The target is an HTH luxR-type domain-containing protein from Actinomycetes.

Target sequence: MPAPDGTITPSLSPQEREALLGIARGKTTAETAADMGVSERTVNTHILRIGGKLGTLECAAMVELAYQQHHLDVPDPVDHVVSLPAEQRSILNGLAGGKTIEQIAADEQRPLSDVRRDARRMLRTLGASSAPYAVTRGWQFGLLGPTANPERSRDVAAVAGSA

Starting nanobody, numbered sequentially: EVQLLESGGGEVQPGGSLRLSCAASGFTSSPLIMSWYRQAPGKQREWVSVIQLEGSTAYAESVKGRFTISRDNAKNTLYLQMSSLRAEDTAVYYCTSSLEGLSASLGNSYYWGQGTLVTVKP

A model of the two together, with the target as the first chain:
């Protein structure tokens, strides 16, 4: 699928998209495999192929990139606002960007155990069973997406969803 | 501390062969999943092949019939036998390894090597 400037971007196969959708909705690879009628080994192969295409093996980052690049449709936005404490928002952004919990802890100079605790609280706040699903929920709540803290657009005000 | 060390890269003529190796150390048990990826200069990284602990394999379409993945679980070593090499196979080849499945609730269990360069001369 060509990009607007003529650059070729990779596309996901239908099976790759289905595997990633399962992960994006909080399913395990085993549950995703059962839903697809394939082995878990086949789901693993799909995830590895996606990892090559998107440049990451972190499933939360795969989901984030899939929404950014329109490989998956974002579910409908939720009607209400959630307030995510700063520590939890930082963790959500780090995971969506492809950092591990260990990297987030090191980057923020925080004890790993504190970051893990805050990550679990983040999951509960977002109603997510997993980090990839937390990315989906972040898009639904307007905590992630095109206007949420663009990396090189410091002159453009970040537009989070209204509290 | 887990380490993955690739070797066997180098220059080769079109139609030639190379065998890449990846020595894994620091694991307490054999990794569940081992894979090869590659990245050409200025290109996205792409998956090449996977072998799972029980021996099942899969290959990217671009390398099927030319590349063979294998592993020696006693030595914790992954191999990629490459034959009928083409200019488009020029890339840095990376070994990856996972003790667990690829999905995890808050983290990953993947390890990456530093890579070994394969150059197929035009």
């Amino acid at each position: 699928m060509p990009a607007p400037d003529g650059t070729i971007t990779p596309s996901l196969s239908p099976q790759e998209r289905e595997a990633l959708l399962g992960i994006a909705r909080g399913k395990t690879t085993a549950e995703t495999a059962a839903d697809m009628g394939v082995s878990e080994r086949t789901v693993n192969t799909h995830i590895l192929r996606i990892g090559g295409k998107l440049g990451t093996l972190e499933c939360a980052a795969m989901v984030e990139l899939a929404y950014q690049q329109h490989h998956l449709d974002v579910p409908d936005p939720v009607d209400h606002v959630v307030s995510l404490p700063a520590e939890q928002r930082s963790i959500l952004n780090g995971l969506a960007g492809g950092k591990t919990i260990e990297q987030i802890a090191a980057d923020e100079q925080r004890p790993l155990s504190d970051v893990r605790r805050d990550a679990r609280r983040m999951l509960r706040t977002l109603g997510a069973s997993s980090a990839p699903y937390a990315v989906t929920r972040g898009w639904q709540f307007g905590l992630l997406g095109p206007t949420a803290n663009p990396e090189r657009s410091r002159d453009v005000a970040a537009v989070a969803g209204s509290a | 501390e887990v380490q993955l060390l690739e070797s066997g890269g180098g220059e080769v003529q079109p139609g030639g062969s190379l065998r890449l190796s990846c020595a894994a150390s620091g694991f307490t048990s054999s990794p569940l999943i081992m894979s090869w990826y590659r990245q050409a200069p200025g290109k996205q990284r792409e998956w090449v092949s996977v072998i799972q602990l029980e021996g099942s394999t899969a290959y990217a379409e671009s390398v099927k019939g030319r590349f063979t993945i294998s592993r020696d679980n006693a030595k914790n070593t992954l191999y990629l036998q490459m034959s009928s090499l083409r200019a488009e196979d020029t890339a840095v080849y990376y070994c990856t390894s996972s003790l667990e499945g690829l999905s995890a609730s808050l983290g990953n269990s993947y390890y990456w090597g530093q890579g070994t360069l394969v150059t197929v001369k035009p």

All structures and binding outcomes here are computed predictions, not measurements.

Q: Is p.Ile33Trp/p.Ala58Pro likely to hurt the interaction? The binder's Ile33 (CDR1) grazes target Asn44 and Leu48, and its Ala58 (CDR2) grazes target Thr45.

A: Yes, it likely hurts, so the starting design stays. Trp33 finds no lasting contact, and Pro58 only brushes target Leu48 and Gly52. Bulk or backbone strain may be responsible, but the swaps are not tested separately.

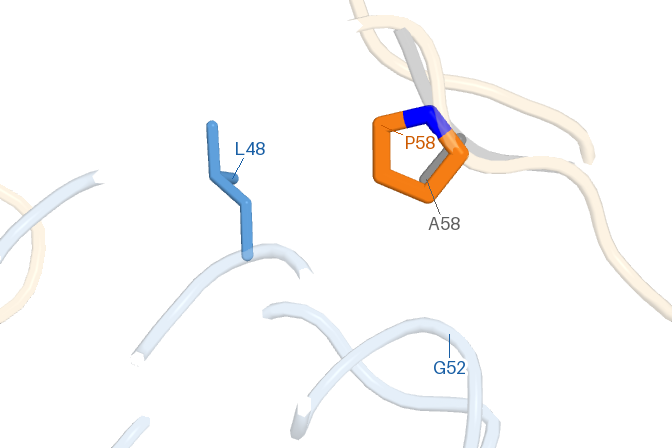
The p.Ala58Pro swap (old side chain gray, new orange) near target Leu48 and Gly52 (blue), with the old binder overlaid on the new pose. Only one of the repeated predictions is pictured each time, with dashes for its possible hydrogen bonds; a bond that most other predictions lack is treated as absent in the text.

Q: In CDR3, Leu106 rests against target Ala119 and Leu123. Does p.Leu106Glu make the binder stickier?

A: No, it is predicted to be far less sticky and is set aside. No reliable pose emerges, but a charged side chain probably suits this nonpolar patch of helix poorly.

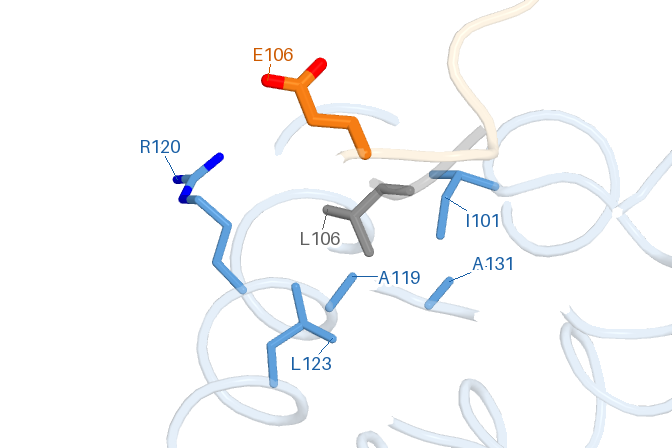
The p.Leu106Glu swap with target Ala119, Arg120 and Leu123.

Q: CDR3's Tyr110 leans on target Leu57. Is the p.Tyr110His variant a gain, a loss or neutral for binding?

A: A predicted loss against the start. His110 only skims target Glu58 and Glu102, suggesting that the smaller, more polar ring cannot replace tyrosine's packing.

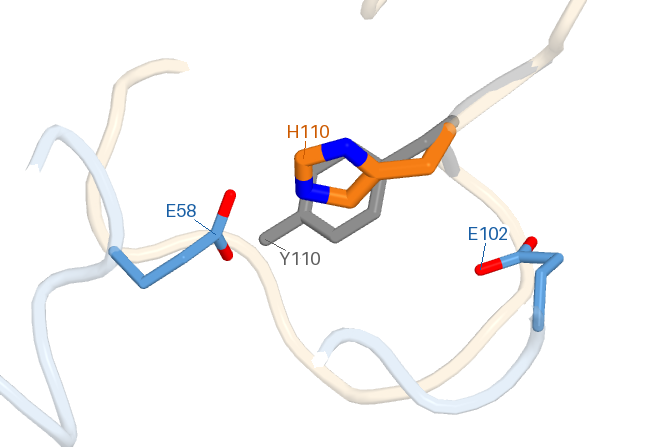
The p.Tyr110His swap near target Glu58 and Glu102, with the old binder overlaid on the new pose.

Q: Gln52 in CDR2 lies against target Arg41 and hydrogen-bonds to target Asn44. Is p.Gln52Leu tolerated without loss of affinity?

A: Yes, and predicted affinity even improves, making this the best design so far. Leu52 packs against target Asn44 and Leu48, while binder Glu54 gains hydrogen bonds to target Arg41 and Asn44. Leucine probably suits the helix's nonpolar surface and leaves the polar partners to Glu54.

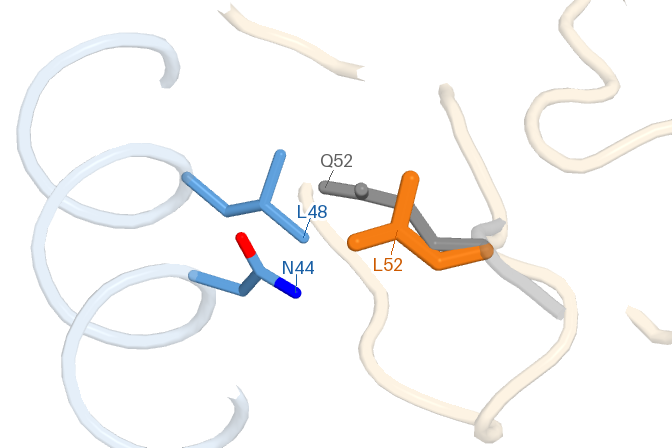
The p.Gln52Leu swap near target Asn44 and Leu48, with the old binder overlaid on the new pose.

Q: Quick question: does p.Glu54Asp/p.Leu102Phe improve binding? Glu54 (CDR2) has those hydrogen bonds plus a salt bridge to target Arg41, and Leu102 (CDR3) sits against target Asn44, Ile47 and Leu48.

A: No, modelled binding stays about the same, and neither swap is kept. Asp54 retains the salt bridge but loses the hydrogen bonds. Phe102 trades target Asn44 for Cys59, and binder Ser103 gains a hydrogen bond to target Thr29, so gains and losses may cancel.

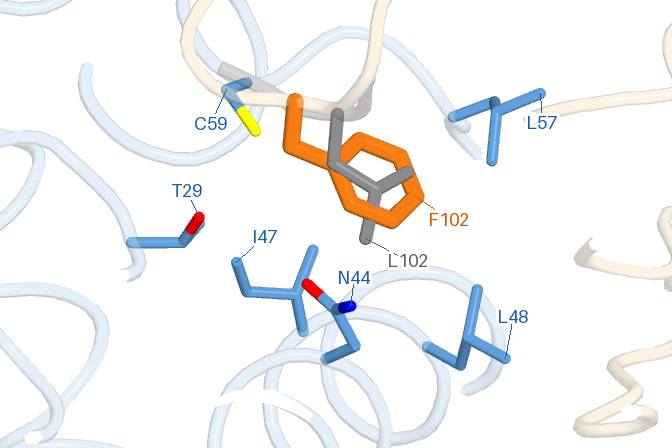
The p.Leu102Phe swap with target Asn44, Ile47, Leu48 and Cys59.

Q: Does p.Leu106Trp, replacing the leucine on target Ala119 and Leu123, improve recognition?

A: No, predicted recognition is essentially unaffected, and leucine stays. Trp106 lies against target Arg120 and Leu123, and binder Ser103 picks up target Ile23. The site appears to accept a larger hydrophobic group without rewarding it.

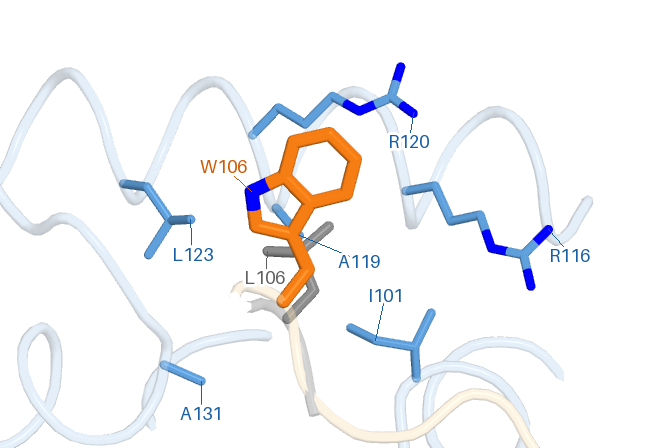
The p.Leu106Trp swap with target Ala119, Arg120 and Leu123.

Q: Binder Tyr110 now hydrogen-bonds to target Glu58 and rests on target Thr100. Could you tell me whether p.Tyr110Phe is likely to hurt?

A: No, the interaction probably stays the same, and tyrosine is retained. Lacking the hydroxyl, Phe110 only brushes target Leu57 and Glu58. New contacts may compensate: binder Ser105 meets target Ser130, and the backbone of binder Asn108 hydrogen-bonds to target Glu58.

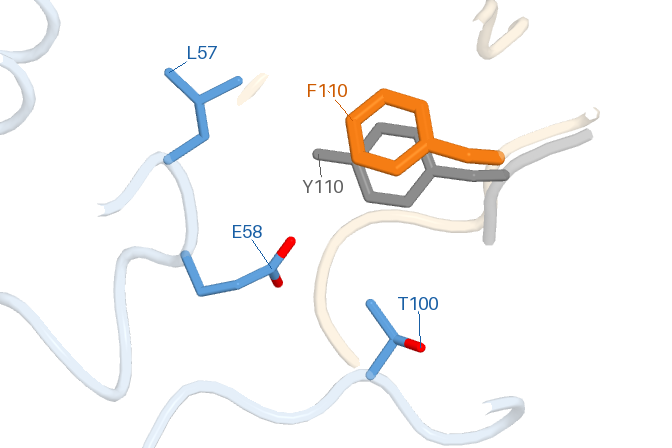
The p.Tyr110Phe swap with target Leu57, Glu58 and Thr100.

Q: Gly55 in CDR2 just reaches target Arg41. Does p.Gly55Pro make the binder stickier?

A: No, it is predicted to be about equally sticky and is not kept. Pro55 makes no persistent contact, and binder Glu54 loses its salt bridge to target Arg41, hinting that this bridge is dispensable.

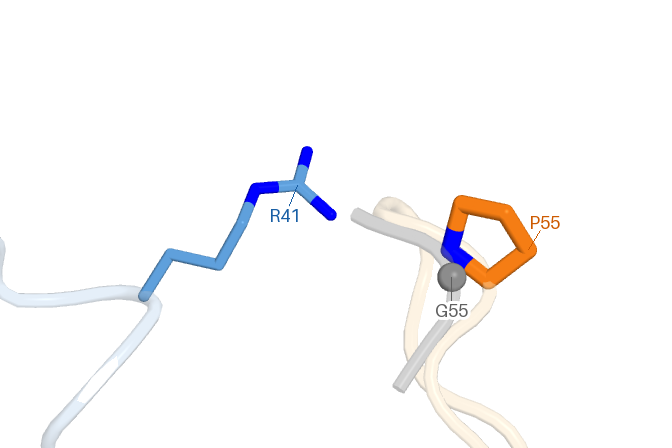
The p.Gly55Pro swap with target Arg41.

Q: Is p.Glu54Gln/p.Leu106Glu a gain, a loss or neutral? Binder Glu54 bonds to target Arg41 and Asn44, and binder Leu106 covers target Ala119 and Leu123.

A: A computed loss against the best design so far. Gln54 keeps only its packing against target Arg41. Glu106 leaves the nonpolar patch for a salt bridge with target Arg120, while binder Tyr37 and Ser103 gain contacts with target Glu58 and Ile23, respectively. These apparently cannot repay the lost bonds and packing, though either swap could be responsible.

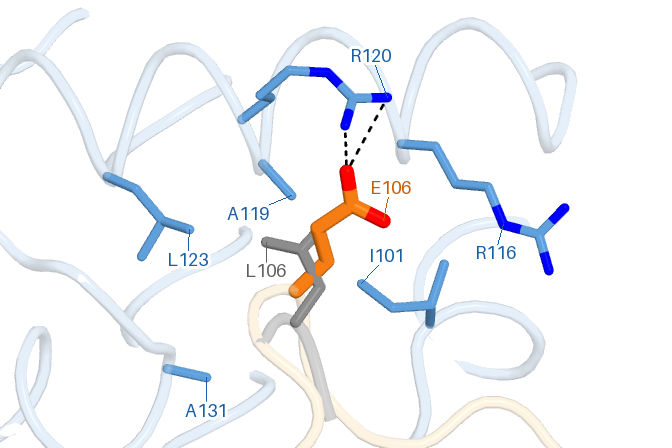
The p.Leu106Glu swap with target Ala119, Arg120 and Leu123.

Q: Is p.Ser105Pro/p.Asn108Arg, in CDR3, tolerated without loss of affinity? Ser105 hydrogen-bonds to the backbone of target Ser129 and Ala131, while Asn108 lightly touches target Glu58, Thr100 and Glu102.

A: Yes, predicted affinity even improves, and both swaps carry forward. Pro105 keeps only the backbone bond to target Ala131. Arg108 forms a salt bridge with target Glu58 and a hydrogen bond to the backbone of target Leu57. Proline may stiffen the loop while arginine supplies reach and complementary charge, but neither can be credited alone.

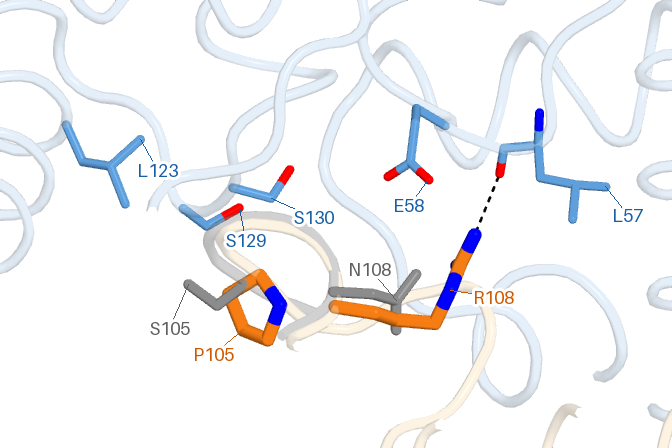
The p.Ser105Pro/p.Asn108Arg swaps with target Leu57, Glu58, Ser129 and Ser130.

Q: Quick question: does p.Tyr110Phe improve binding in this new background? Binder Tyr110 packs against target Glu58 and Thr100 and hydrogen-bonds to the former.

A: No, it is expected to bind worse, so tyrosine stays. Phe110 holds on to target Thr100 alone. The hydroxyl seems to matter more here, perhaps because no compensating contacts appear this time.

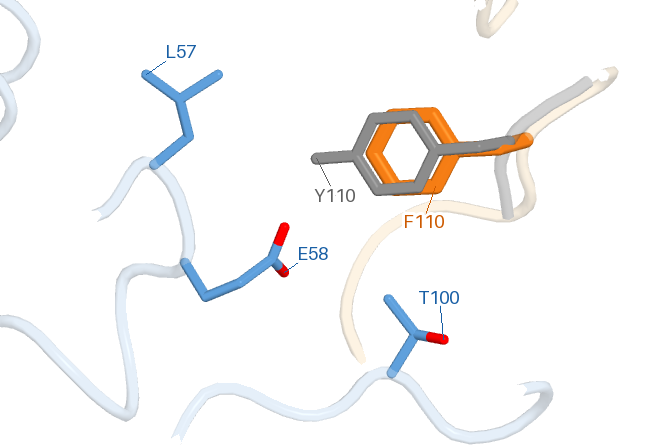
The p.Tyr110Phe swap with target Leu57, Glu58 and Thr100.

Q: Does p.Leu52Phe/p.Tyr110Asn confer improved recognition? Binder Leu52 sits on target Asn44 and Leu48, and binder Tyr110 engages target Glu58 and Thr100.

A: No, modelled recognition worsens sharply, and the variant is dropped. Phe52 loses target Leu48, Asn110 scarcely reaches target Glu58, and binder Glu54 loses its salt bridge to target Arg41 and hydrogen bond to target Asn44. Disturbing two parts of the interface at once may explain the size of the loss.

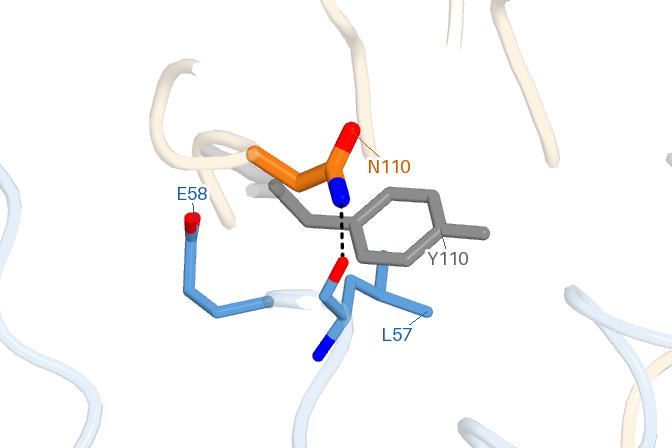
The p.Tyr110Asn swap near target Leu57 and Glu58, with the old binder overlaid on the new pose.

Q: Binder Ala58 now rests against target Leu48. Could you let me know whether p.Ala58Gly is likely to hurt?

A: No, it is actually predicted to help, and this becomes the best design so far. Gly58 only grazes target Leu48, and the binder's framework Trp47 loses contact with target Gly55. The contacts do not explain the improvement.

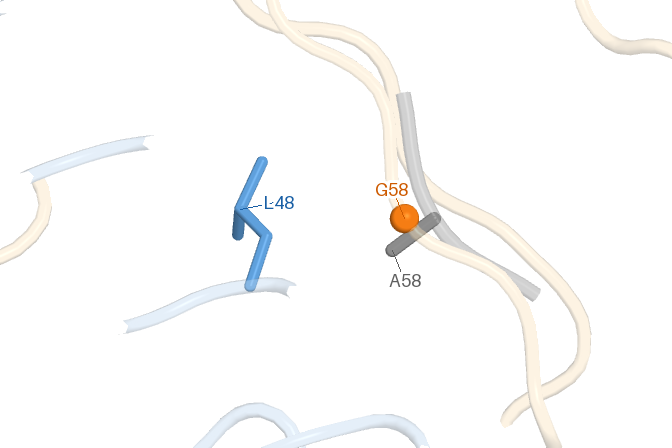
The p.Ala58Gly swap with target Leu48.

Q: Binder Pro105 shares a backbone hydrogen bond with target Ala131. Does p.Pro105Tyr make the binder stickier?

A: No, it is modelled as less sticky, so proline remains. Tyr105 keeps that bond and even adds packing against target Leu123 and Ser129. Proline's restraint on the loop may be worth more than the extra contact.

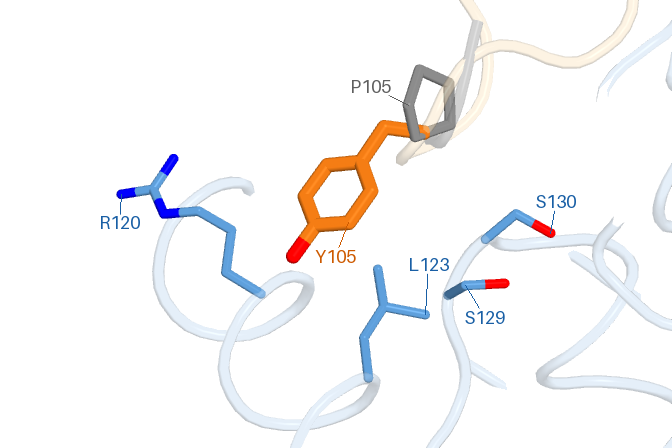
The p.Pro105Tyr swap with target Leu123, Ser129 and Ser130.

Q: Binder Glu54 hydrogen-bonds to target Arg41 and Asn44 and forms a salt bridge with the arginine. Is p.Glu54Asp alone a gain, a loss or neutral?

A: Neutral by prediction, and glutamate stays. The shorter Asp54 keeps the packing and hydrogen bonds without the salt bridge, again suggesting that the bridge adds little.

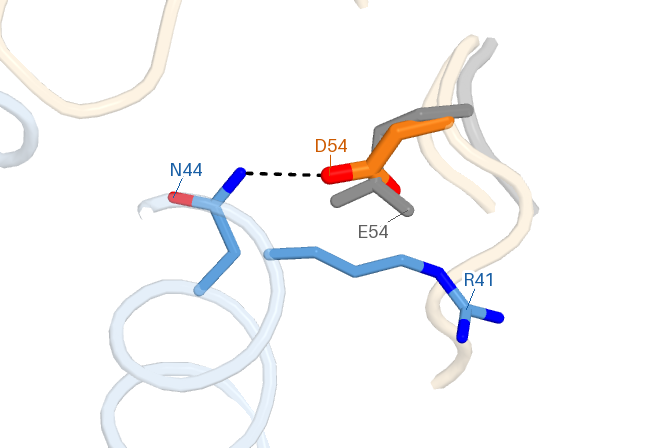
The p.Glu54Asp swap with target Arg41 and Asn44.

Q: Is p.Val50Ile/p.Pro105Gly tolerated without loss of affinity? Val50 in CDR2 nestles against target Leu48 and Leu57, and binder Pro105 bonds to the backbone of target Ala131.

A: No, predicted affinity falls, and neither swap is kept. Both positions retain their partners, so the contacts offer no explanation. Glycine may loosen CDR3, or isoleucine may crowd its site.

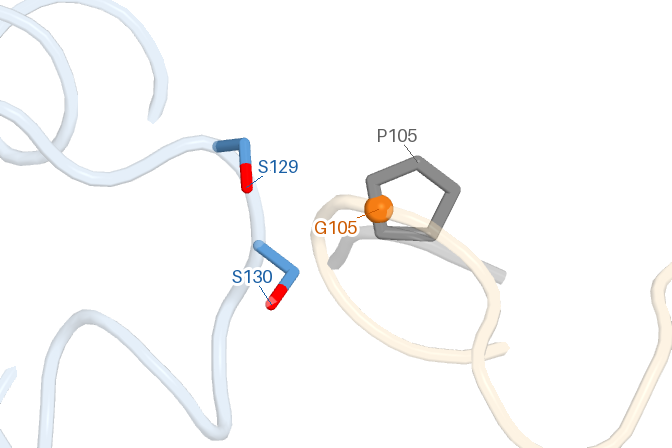
The p.Pro105Gly swap with target Ser129 and Ser130.

Q: Which variant ranks highest overall?

A: The one carrying p.Gln52Leu/p.Ala58Gly/p.Ser105Pro/p.Asn108Arg. It is predicted to bind far better than the start, with a confidently modelled interface.

Its sequence: EVQLLESGGGEVQPGGSLRLSCAASGFTSSPLIMSWYRQAPGKQREWVSVILLEGSTGYAESVKGRFTISRDNAKNTLYLQMSSLRAEDTAVYYCTSSLEGLSAPLGRSYYWGQGTLVTVKP

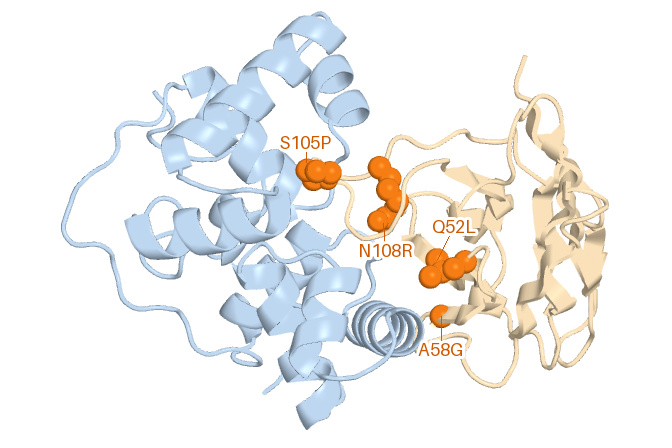
The whole final complex, with the target pale blue, the binder pale orange and side chains that differ from the start as orange spheres.

Q: What does this target want from a binder?

A: The predictions favor hydrophobic side chains around target Leu48 and Leu57, supplied by binder Trp47, Val50, Leu52 and Leu102, and leucine or tryptophan at binder position 106 against target Leu123. Among polar contacts, they favor glutamate or aspartate at binder position 54 facing target Arg41 and Asn44, and binder Arg108 and Tyr110 both bonding to target Glu58. Binder Ser103 and Ser109 add hydrogen bonds to target Thr29 and Glu102, respectively. Proline is preferred at binder position 105 and glycine at 58.

In the binder, the predictions disfavor glutamate at 106, tyrosine at 105, and replacing Tyr110, even with phenylalanine once Pro105 and Arg108 are present. Trp33, Ile50, Phe52, Gln54, Pro58 and Gly105 appear only in paired swaps that rank worse, so the case against each is less certain.